The target is a YqcC-like domain-containing protein from Alteromonas: MNQANSSRHLAFINALEQLEAVMQQDGVWPDEVPNDQALKNAIGSKVPFAADCFSFEAWLAFVFIPKMRILLSQSHPIPAMQITPAAEVYLSPANQSTLSALKNIDDIASGDIG

The starting design is a minibinder of 71 residues: MKTLVDLAEEFLKKNYKGTGAKYLIEWLKAVKEEGLAEKPTKEDIYVVADIVQGWEPSDMKVELRKFLEKQ

Computed backbone of the complex, before any changes:
Amino acid sequence: MNQANSSRHLAFINALEQLEAVMQQDGVWPDEVPNDQALKNAIGSKVPFAADCFSFEAWLAFVFIPKMRILLSQSHPIPAMQITPAAEVYLSPANQSTLSALKNIDDIASGDIG
Amino acid sequence: MKTLVDLAEEFLKKNYKGTGAKYLIEWLKAVKEEGLAEKPTKEDIYVVADIVQGWEPSDMKVELRKFLEKQ
């Protein structure tokens, strides 16, 4: 079947849309957009998830989601990732919809959709 | 002639052994194997490095950027 990669990219695109939606529902979508210097500092950060510059939510909203959309639009491969363990540290346990959406993203990226 | 992707892969293989470097090397290999319509930019590589570095504290992302900006 020659559509397996196309199906995985579509699943990831839908998972990113779901992540954004549930972040807004959970009230974790950031109110403030980072300025250009803050984005530049995040690119240069040695700290995981740019935690010296960004909240975890800001990293998701302004680095992860937009850049993954660009990569997918260019048909670039999905990199391996495991974001859920960090999300469990940084997000409140009350944010179950956001945590579940990140788990789904990790599963799709690992090639384990089920 | 070495591409940006080749330079990044060589730099990582020489200098880093961690899981983040392995994931980035695997991604760079997959990019080469797909016979790209569009080649990744430096910024694309830096974003992927940022995603995979999230597993470990490391200077990989910073040193890769310094290296590629000199090329």

The site combines a helical surface of the target, including Trp59, Phe64, Lys67, Met68 and Leu71, with the stretches from Ile43 to Ala50 and from Gln74 to Gln82, both mostly loop. The binder meets it chiefly with helices 2, 3 and 4. All structures and binding effects described here are computed predictions, not measurements. Each design is built from the best one so far, called the reference, and compared with it. Substitutions always refer to the binder.

## Design 1: W27L

Problem: What happens when W27L replaces a tryptophan in helix 2 with leucine?

Solution: The modelled interaction gets much weaker, and the starting design remains the reference. The binder's Trp27 rests against the target's Leu71, Pro77 and Pro79 and hydrogen bonds to the backbone of Pro77. With leucine, the binder cannot be placed reliably. Leucine is hydrophobic too, but it lacks the broad ring and its NH donor, which probably explains the loss.

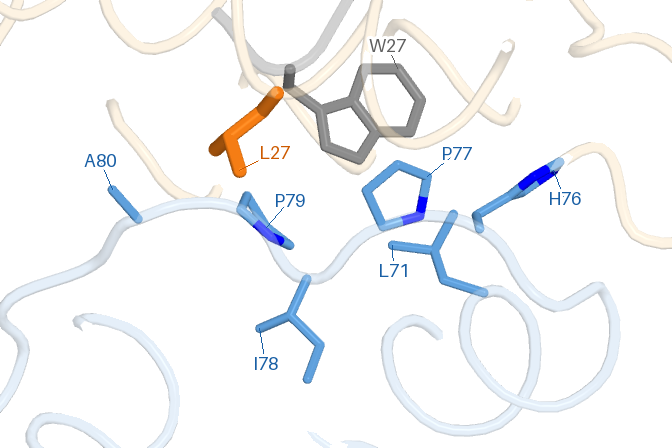
W27L is laid onto the earlier pose near the target's Leu71, Pro77 and Pro79, with the old side chain gray, the new one orange and target residues blue. The close-ups each come from a single predicted structure, whose polar contacts are dashed; the text counts only contacts that most of the models share.

## Design 2: V31A+L36E

Problem: V31A+L36E shortens a side chain in helix 2 and puts a charge in the following loop. How does the binder fare?

Solution: The modelled interaction becomes stronger, and this design is the new reference. The binder's Ala31 touches the target's Pro77, as valine did. Its Leu36 only grazed the target's His76, and Glu36 has no lasting partner. Elsewhere, the binder's Trp55 gains a hydrogen bond to the backbone of the target's Ala80. The binder may settle more comfortably, but neither substitution can be credited alone.

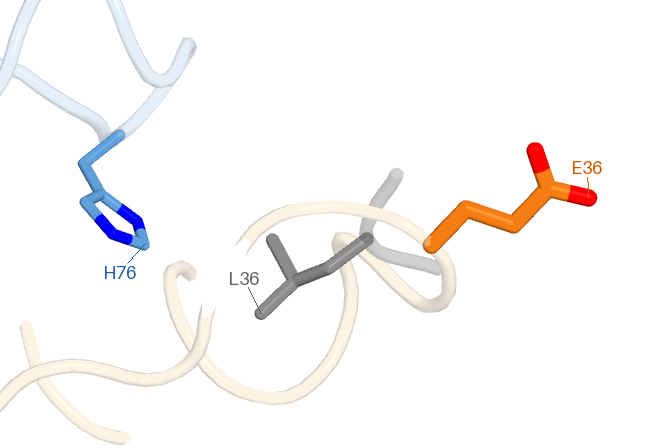
L36E is shown with the target's His76.

## Design 3: E43S+D50L

Problem: What comes of removing two acidic side chains from helix 3 with E43S+D50L?

Solution: The result is a much weaker modelled interaction, so the reference stands. Ser43 gives up the contact that the binder's Glu43 made with the target's Ile43. The binder's Asp50 touched the target's Pro48 and hydrogen bonded to its Trp59 and Phe49 backbone. Leucine cannot form those bonds and lies against the target's Ile43 and Val63 instead. The binder shifts, and its Glu38 leaves the target's Gln74. The new hydrophobic contacts apparently do not repay these losses.

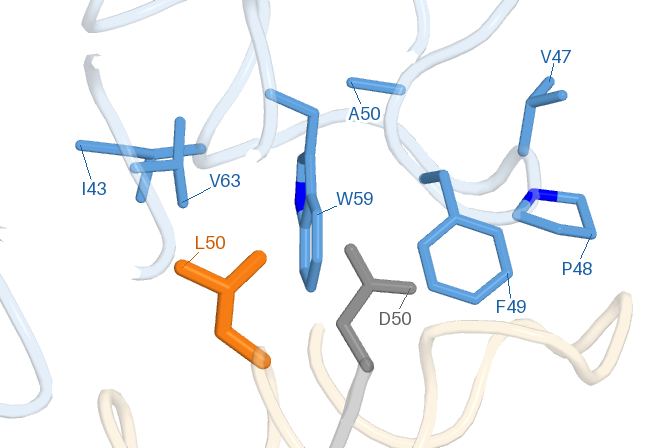
D50L appears among the target's Ile43, Pro48, Phe49, Trp59 and Val63.

## Design 4: A31T+E38R

Problem: A31T+E38R adds a branched, polar side chain to helix 2 and reverses a loop charge. What follows?

Solution: The modelled interaction weakens sharply, and neither substitution is kept. In the reference, the binder's Ala31 meets the target's Pro77, while its Glu38 hydrogen bonds to the target's Gln74 and, through its own backbone, to the target's His76. The variant has no dependable pose. Crowding beside the proline and disruption of the loop's bonds are both plausible causes.

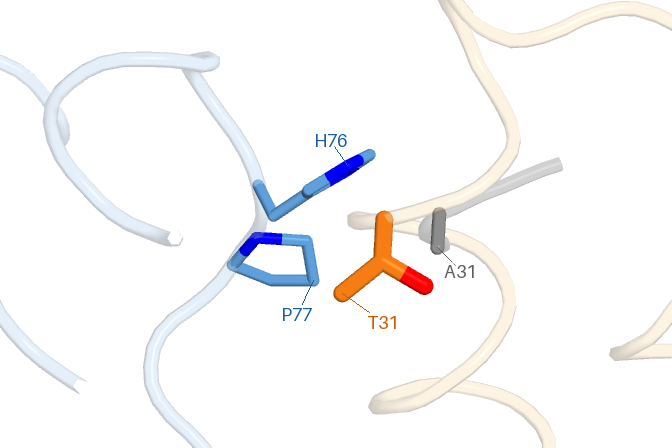
A31T is overlaid on the earlier pose beside the target's His76 and Pro77.

## Design 5: W55Y

Problem: Does it matter if W55Y exchanges one aromatic ring for another in helix 3?

Solution: The modelled interaction is about the same, and the reference keeps tryptophan. The binder's Trp55 contacts the target's Met81 and Gln82 and bonds to its Ala80 backbone. Tyrosine lies against the target's Ala86, Val89 and Tyr90 instead, while the binder's Asp50 loses its hold on the target's Pro48, Phe49 and Trp59. The new packing may offset what is lost.

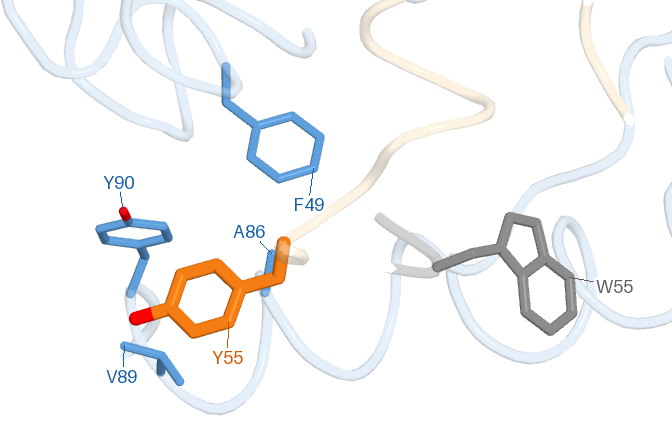
W55Y is shown near the target's Ala86, Val89 and Tyr90, with the old binder laid onto the new pose.

## Design 6: R65N

Problem: What is the effect of R65N, which puts a short, neutral amide in helix 4?

Solution: The modelled interaction gets far weaker, leaving the reference unchanged. The binder's Arg65 lies against the target's Gly44, and with asparagine no trustworthy pose emerges. Glycine offers only backbone to touch, and asparagine may be too short to reach it.

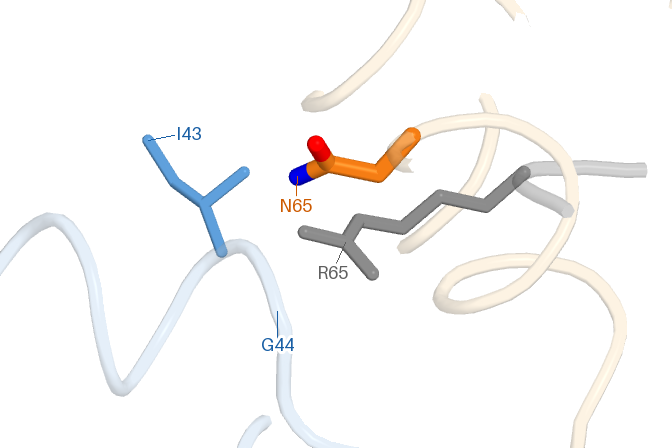
R65N is drawn with the target's Ile43 and Gly44.

## Design 7: V48I+Q53S

Problem: V48I+Q53S enlarges one side chain of helix 3 and shrinks another. Where does the balance fall?

Solution: The modelled interaction is weaker, and the pair is dropped. The binder's Ile48 keeps valine's contact with the target's Pro79 and also reaches its Leu71, while binder position 53 stays marginal. Although the binder's Trp27 gains the target's His76, its Glu43, Val47 and Asp50 lose the target's Ile43, Val63 and Pro48, respectively. Extra bulk may disturb the seating of helix 3, though serine could also contribute.

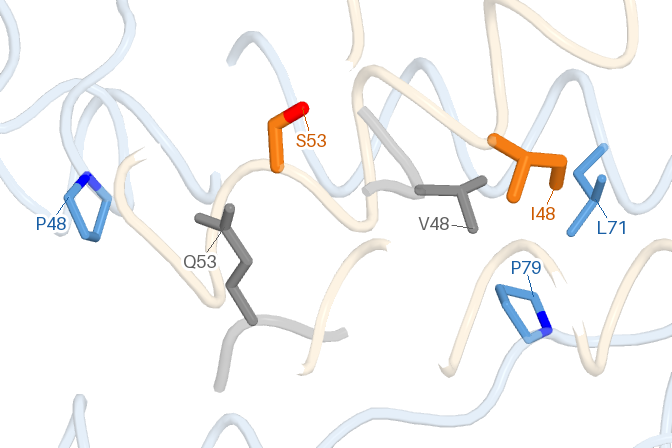
V48I+Q53S is shown with the target's Pro48, Leu71 and Pro79.

## Design 8: P40N+W55I

Problem: How does the binder respond when P40N+W55I replaces a loop proline and an aromatic residue in helix 3?

Solution: Its modelled interaction weakens, so the reference holds. The binder's Pro40 rested on the target's His76, which asparagine only brushes, and its Glu38 loses hydrogen bonds to the target's Gln74 and His76. The binder's Ile55 meets the target's Phe49 instead of the stretch from Ala80 to Gln82. A looser loop, the missing ring or both could be responsible.

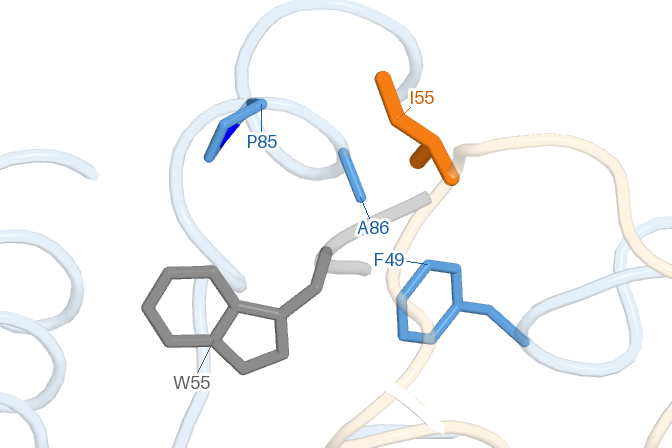
W55I appears near the target's Phe49, Pro85 and Ala86, with the old binder laid onto the new pose.

## Design 9: G54R

Problem: What does G54R do by giving a glycine position in helix 3 a long, charged side chain?

Solution: It makes the modelled interaction much weaker and is not carried forward. The binder's Gly54 makes only glancing contact with the target's Phe49 and Gln82, and the arginine variant has no reliable placement. There may be too little room between them for such a large, charged group.

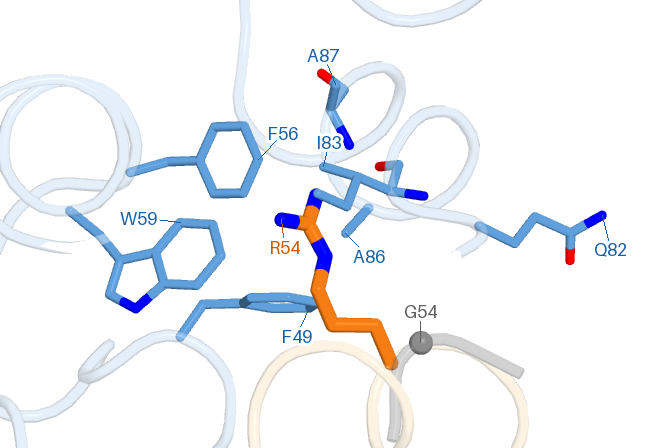
G54R is overlaid on the earlier pose among the target's Phe49, Trp59 and Gln82.

## Design 10: A30W

Problem: A30W places a large ring on helix 2. What is the outcome?

Solution: A far weaker modelled interaction results, and alanine stays. The binder's Trp30 touches the target's Pro77 just as Ala30 did, gaining no new partner. Meanwhile, the binder's Asp50 loses contact with the target's Pro48 and its hydrogen bond to the target's Trp59. Bulk at one edge of the interface may unsettle the fit elsewhere.

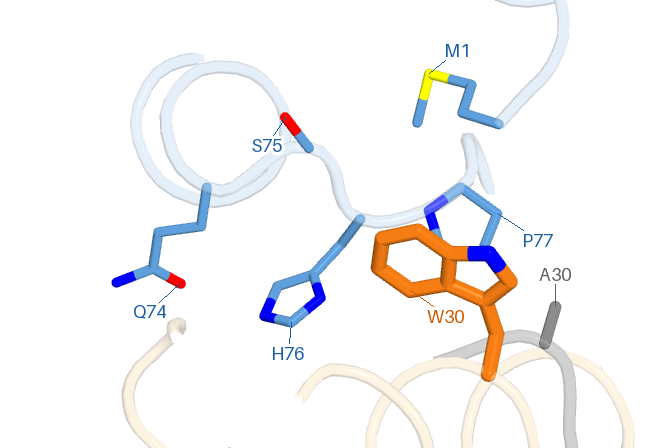
A30W is shown beside the target's Ser75, His76 and Pro77.

## Design 11: P40V+V47D

Problem: What happens when P40V+V47D puts valine in the loop and an acid in helix 3?

Solution: The modelled interaction is essentially unchanged, and the reference is retained. The binder's Val47 lay against the target's Ile43, Val63 and Lys67, whereas aspartate forms a salt bridge with that lysine. Unlike proline, the binder's Val40 hardly reaches the target's His76. The pose moves: the binder's Glu38 loses its hydrogen bonds, but its Asp44 and Trp27 engage the target's His76 and its Tyr23 meets the target's Met81. Gains and losses seem to cancel.

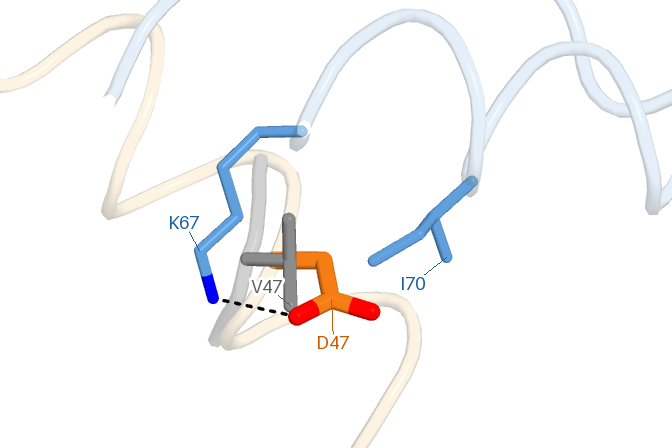
V47D is drawn with the target's Lys67 and Ile70, with the old binder laid onto the new pose.

## Design 12: W55F+R65Q

Problem: W55F+R65Q brings phenylalanine to helix 3 and glutamine to helix 4. How does this compare with the reference?

Solution: The modelled interaction gets stronger, and both substitutions enter the reference. The binder's Phe55 lacks tryptophan's hydrogen bond but lies along the target's Ala80, Met81 and Gln82. The binder's Gln65 keeps the contact with the target's Gly44 and adds a hydrogen bond to its backbone, perhaps because glutamine reaches one carbon farther than asparagine. The binder's Asp50 also gains packing against the target's Phe49. Either substitution, or both, may supply the benefit.

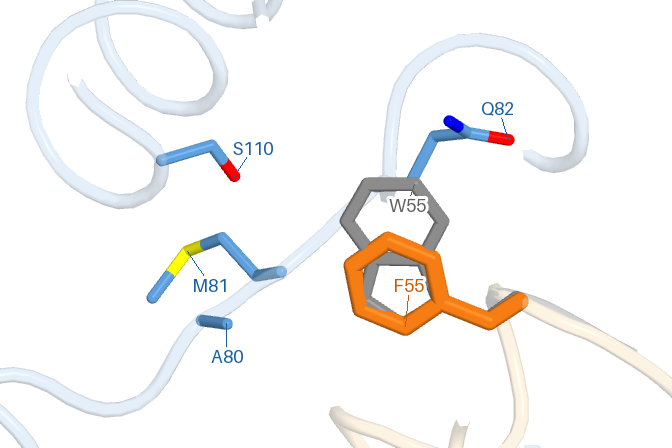
W55F appears with the target's Ala80, Met81 and Gln82.

## Design 13: E34A+E43N

Problem: What follows when E34A+E43N replaces glutamates in helices 2 and 3 with neutral residues?

Solution: The modelled interaction becomes much weaker, and both glutamates stay. The binder's Glu34 only skimmed the target's Asn5, Ser75 and Pro77, and alanine still skims Ser75. The binder's Asn43 keeps contact with the target's Ile43, while its Asp50 loses packing against the target's Phe49. These small differences do not explain so large a drop.

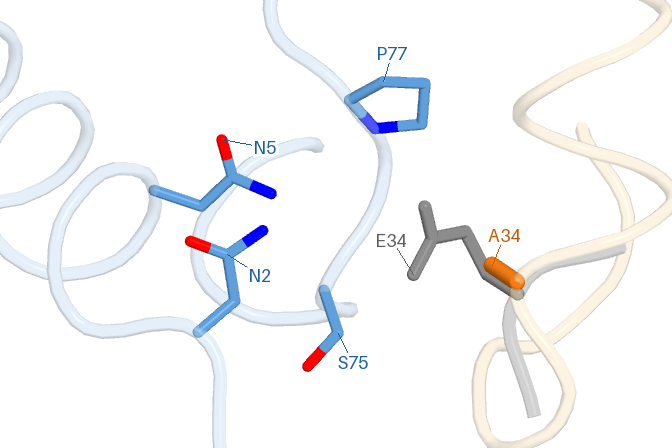
E34A is shown near the target's Asn5, Ser75 and Pro77.

## Design 14: W27H+V47L

Problem: W27H+V47L pairs a smaller, polar ring in helix 2 with a longer hydrophobic side chain in helix 3. What is the net effect?

Solution: The modelled interaction weakens greatly, so the reference stays. The binder's His27 holds none of tryptophan's contacts steadily, and its Ala31, Glu38 and Pro40 lose contacts at the target's His76 and Pro77. The binder's Leu47 trades the target's Ile43 and Val63 for Trp59 while keeping Lys67. The binder's Ile51 gains the target's Pro79, Gln82 and Ile83, apparently without making up the loss. Design 1 makes tryptophan's removal a likely cause, though it is not isolated here.

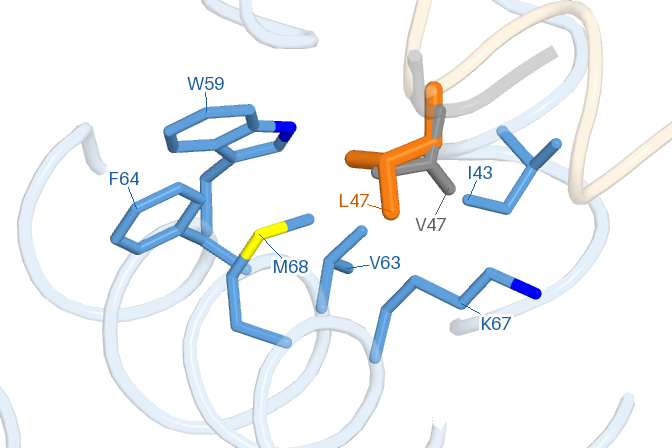
V47L is drawn among the target's Ile43, Trp59, Val63 and Lys67.

## Design 15: G54A

Problem: What difference does G54A make by adding a methyl group to helix 3?

Solution: The modelled interaction strengthens, making this design the reference. Like glycine, the binder's Ala54 only brushes the target's Phe49 and Gln82, and its Asp50 loses packing against that phenylalanine, so the contacts do not explain the gain. Alanine favors helices more than glycine does, and may steady this one while fitting where arginine seemingly cannot.

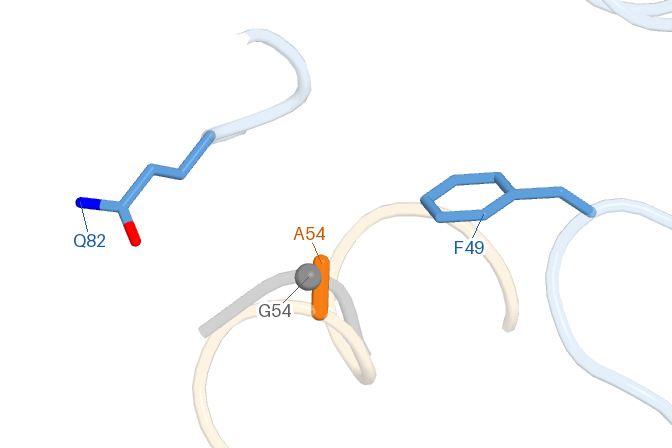
G54A is shown with the target's Phe49 and Gln82.

## Design 16: W27F+Q65L

Problem: How does W27F+Q65L fare, with purely hydrophobic side chains at these positions in helices 2 and 4?

Solution: The modelled interaction gets weaker, and neither substitution is adopted. The binder's Phe27 still touches the target's Leu71 and Pro77, but loses Pro79 and the backbone hydrogen bond. The binder's Leu65 touches the target's Gly44 without bonding to it, and its Ala31 leaves the target's Pro77. Neither new side chain can donate a hydrogen bond, which plausibly contributes.

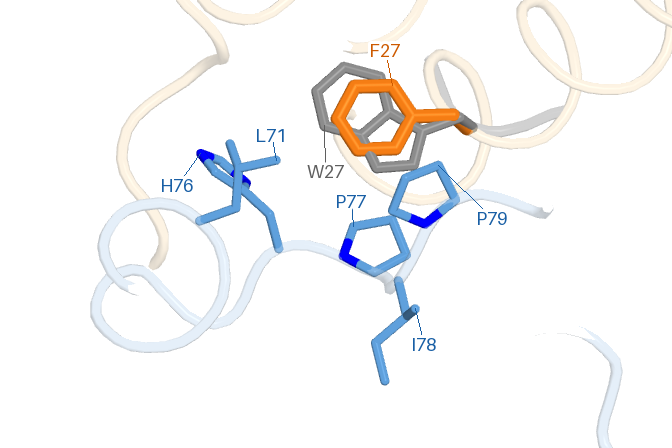
W27F appears beside the target's Leu71, Pro77 and Pro79.

## What this target wants

The best overall is design 15, which carries V31A+L36E+G54A+W55F+R65Q and has a much stronger modelled interaction than the start. Its sequence is: MKTLVDLAEEFLKKNYKGTGAKYLIEWLKAAKEEGEAEKPTKEDIYVVADIVQAFEPSDMKVELQKFLEKQ

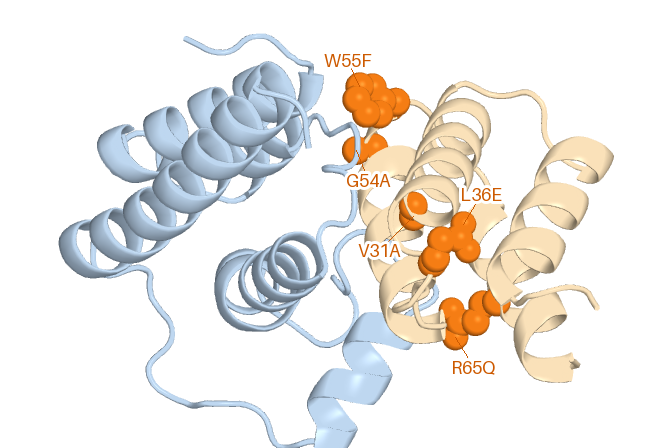
The whole final complex shows the target in pale blue and the binder in pale orange, with side chains that differ from the start as orange spheres.

The predictions favor tryptophan at binder position 27, where it covers the target's Leu71, Pro77 and Pro79 and bonds to the backbone. In helix 3, the binder's Val47, Val48 and Ile51 supply hydrophobic packing. Ile51, never varied here, meets the target's Trp59, Phe64, Met68 and Met81. An aromatic ring suits binder position 55, with phenylalanine lying along the target's Ala80 to Gln82.

Around this core, the favored design uses polar groups that reach the target's backbone: binder Asp50 to target Phe49, Lys61 to Ile43 and Ser45, and Gln65 to Gly44. The binder's Asp44 pairs with the target's Lys67, and its Glu38 and Pro40 hold the loop against the target's His76.

The predictions also favor small residues at binder positions 30, 31 and 54, all alanine in the best design. They argue against bulk at 30 or 54, leucine at 27 and asparagine at 65. Replacing the binder's acids at 34, 38, 43 or 50 also looks risky, although that evidence comes only from paired substitutions.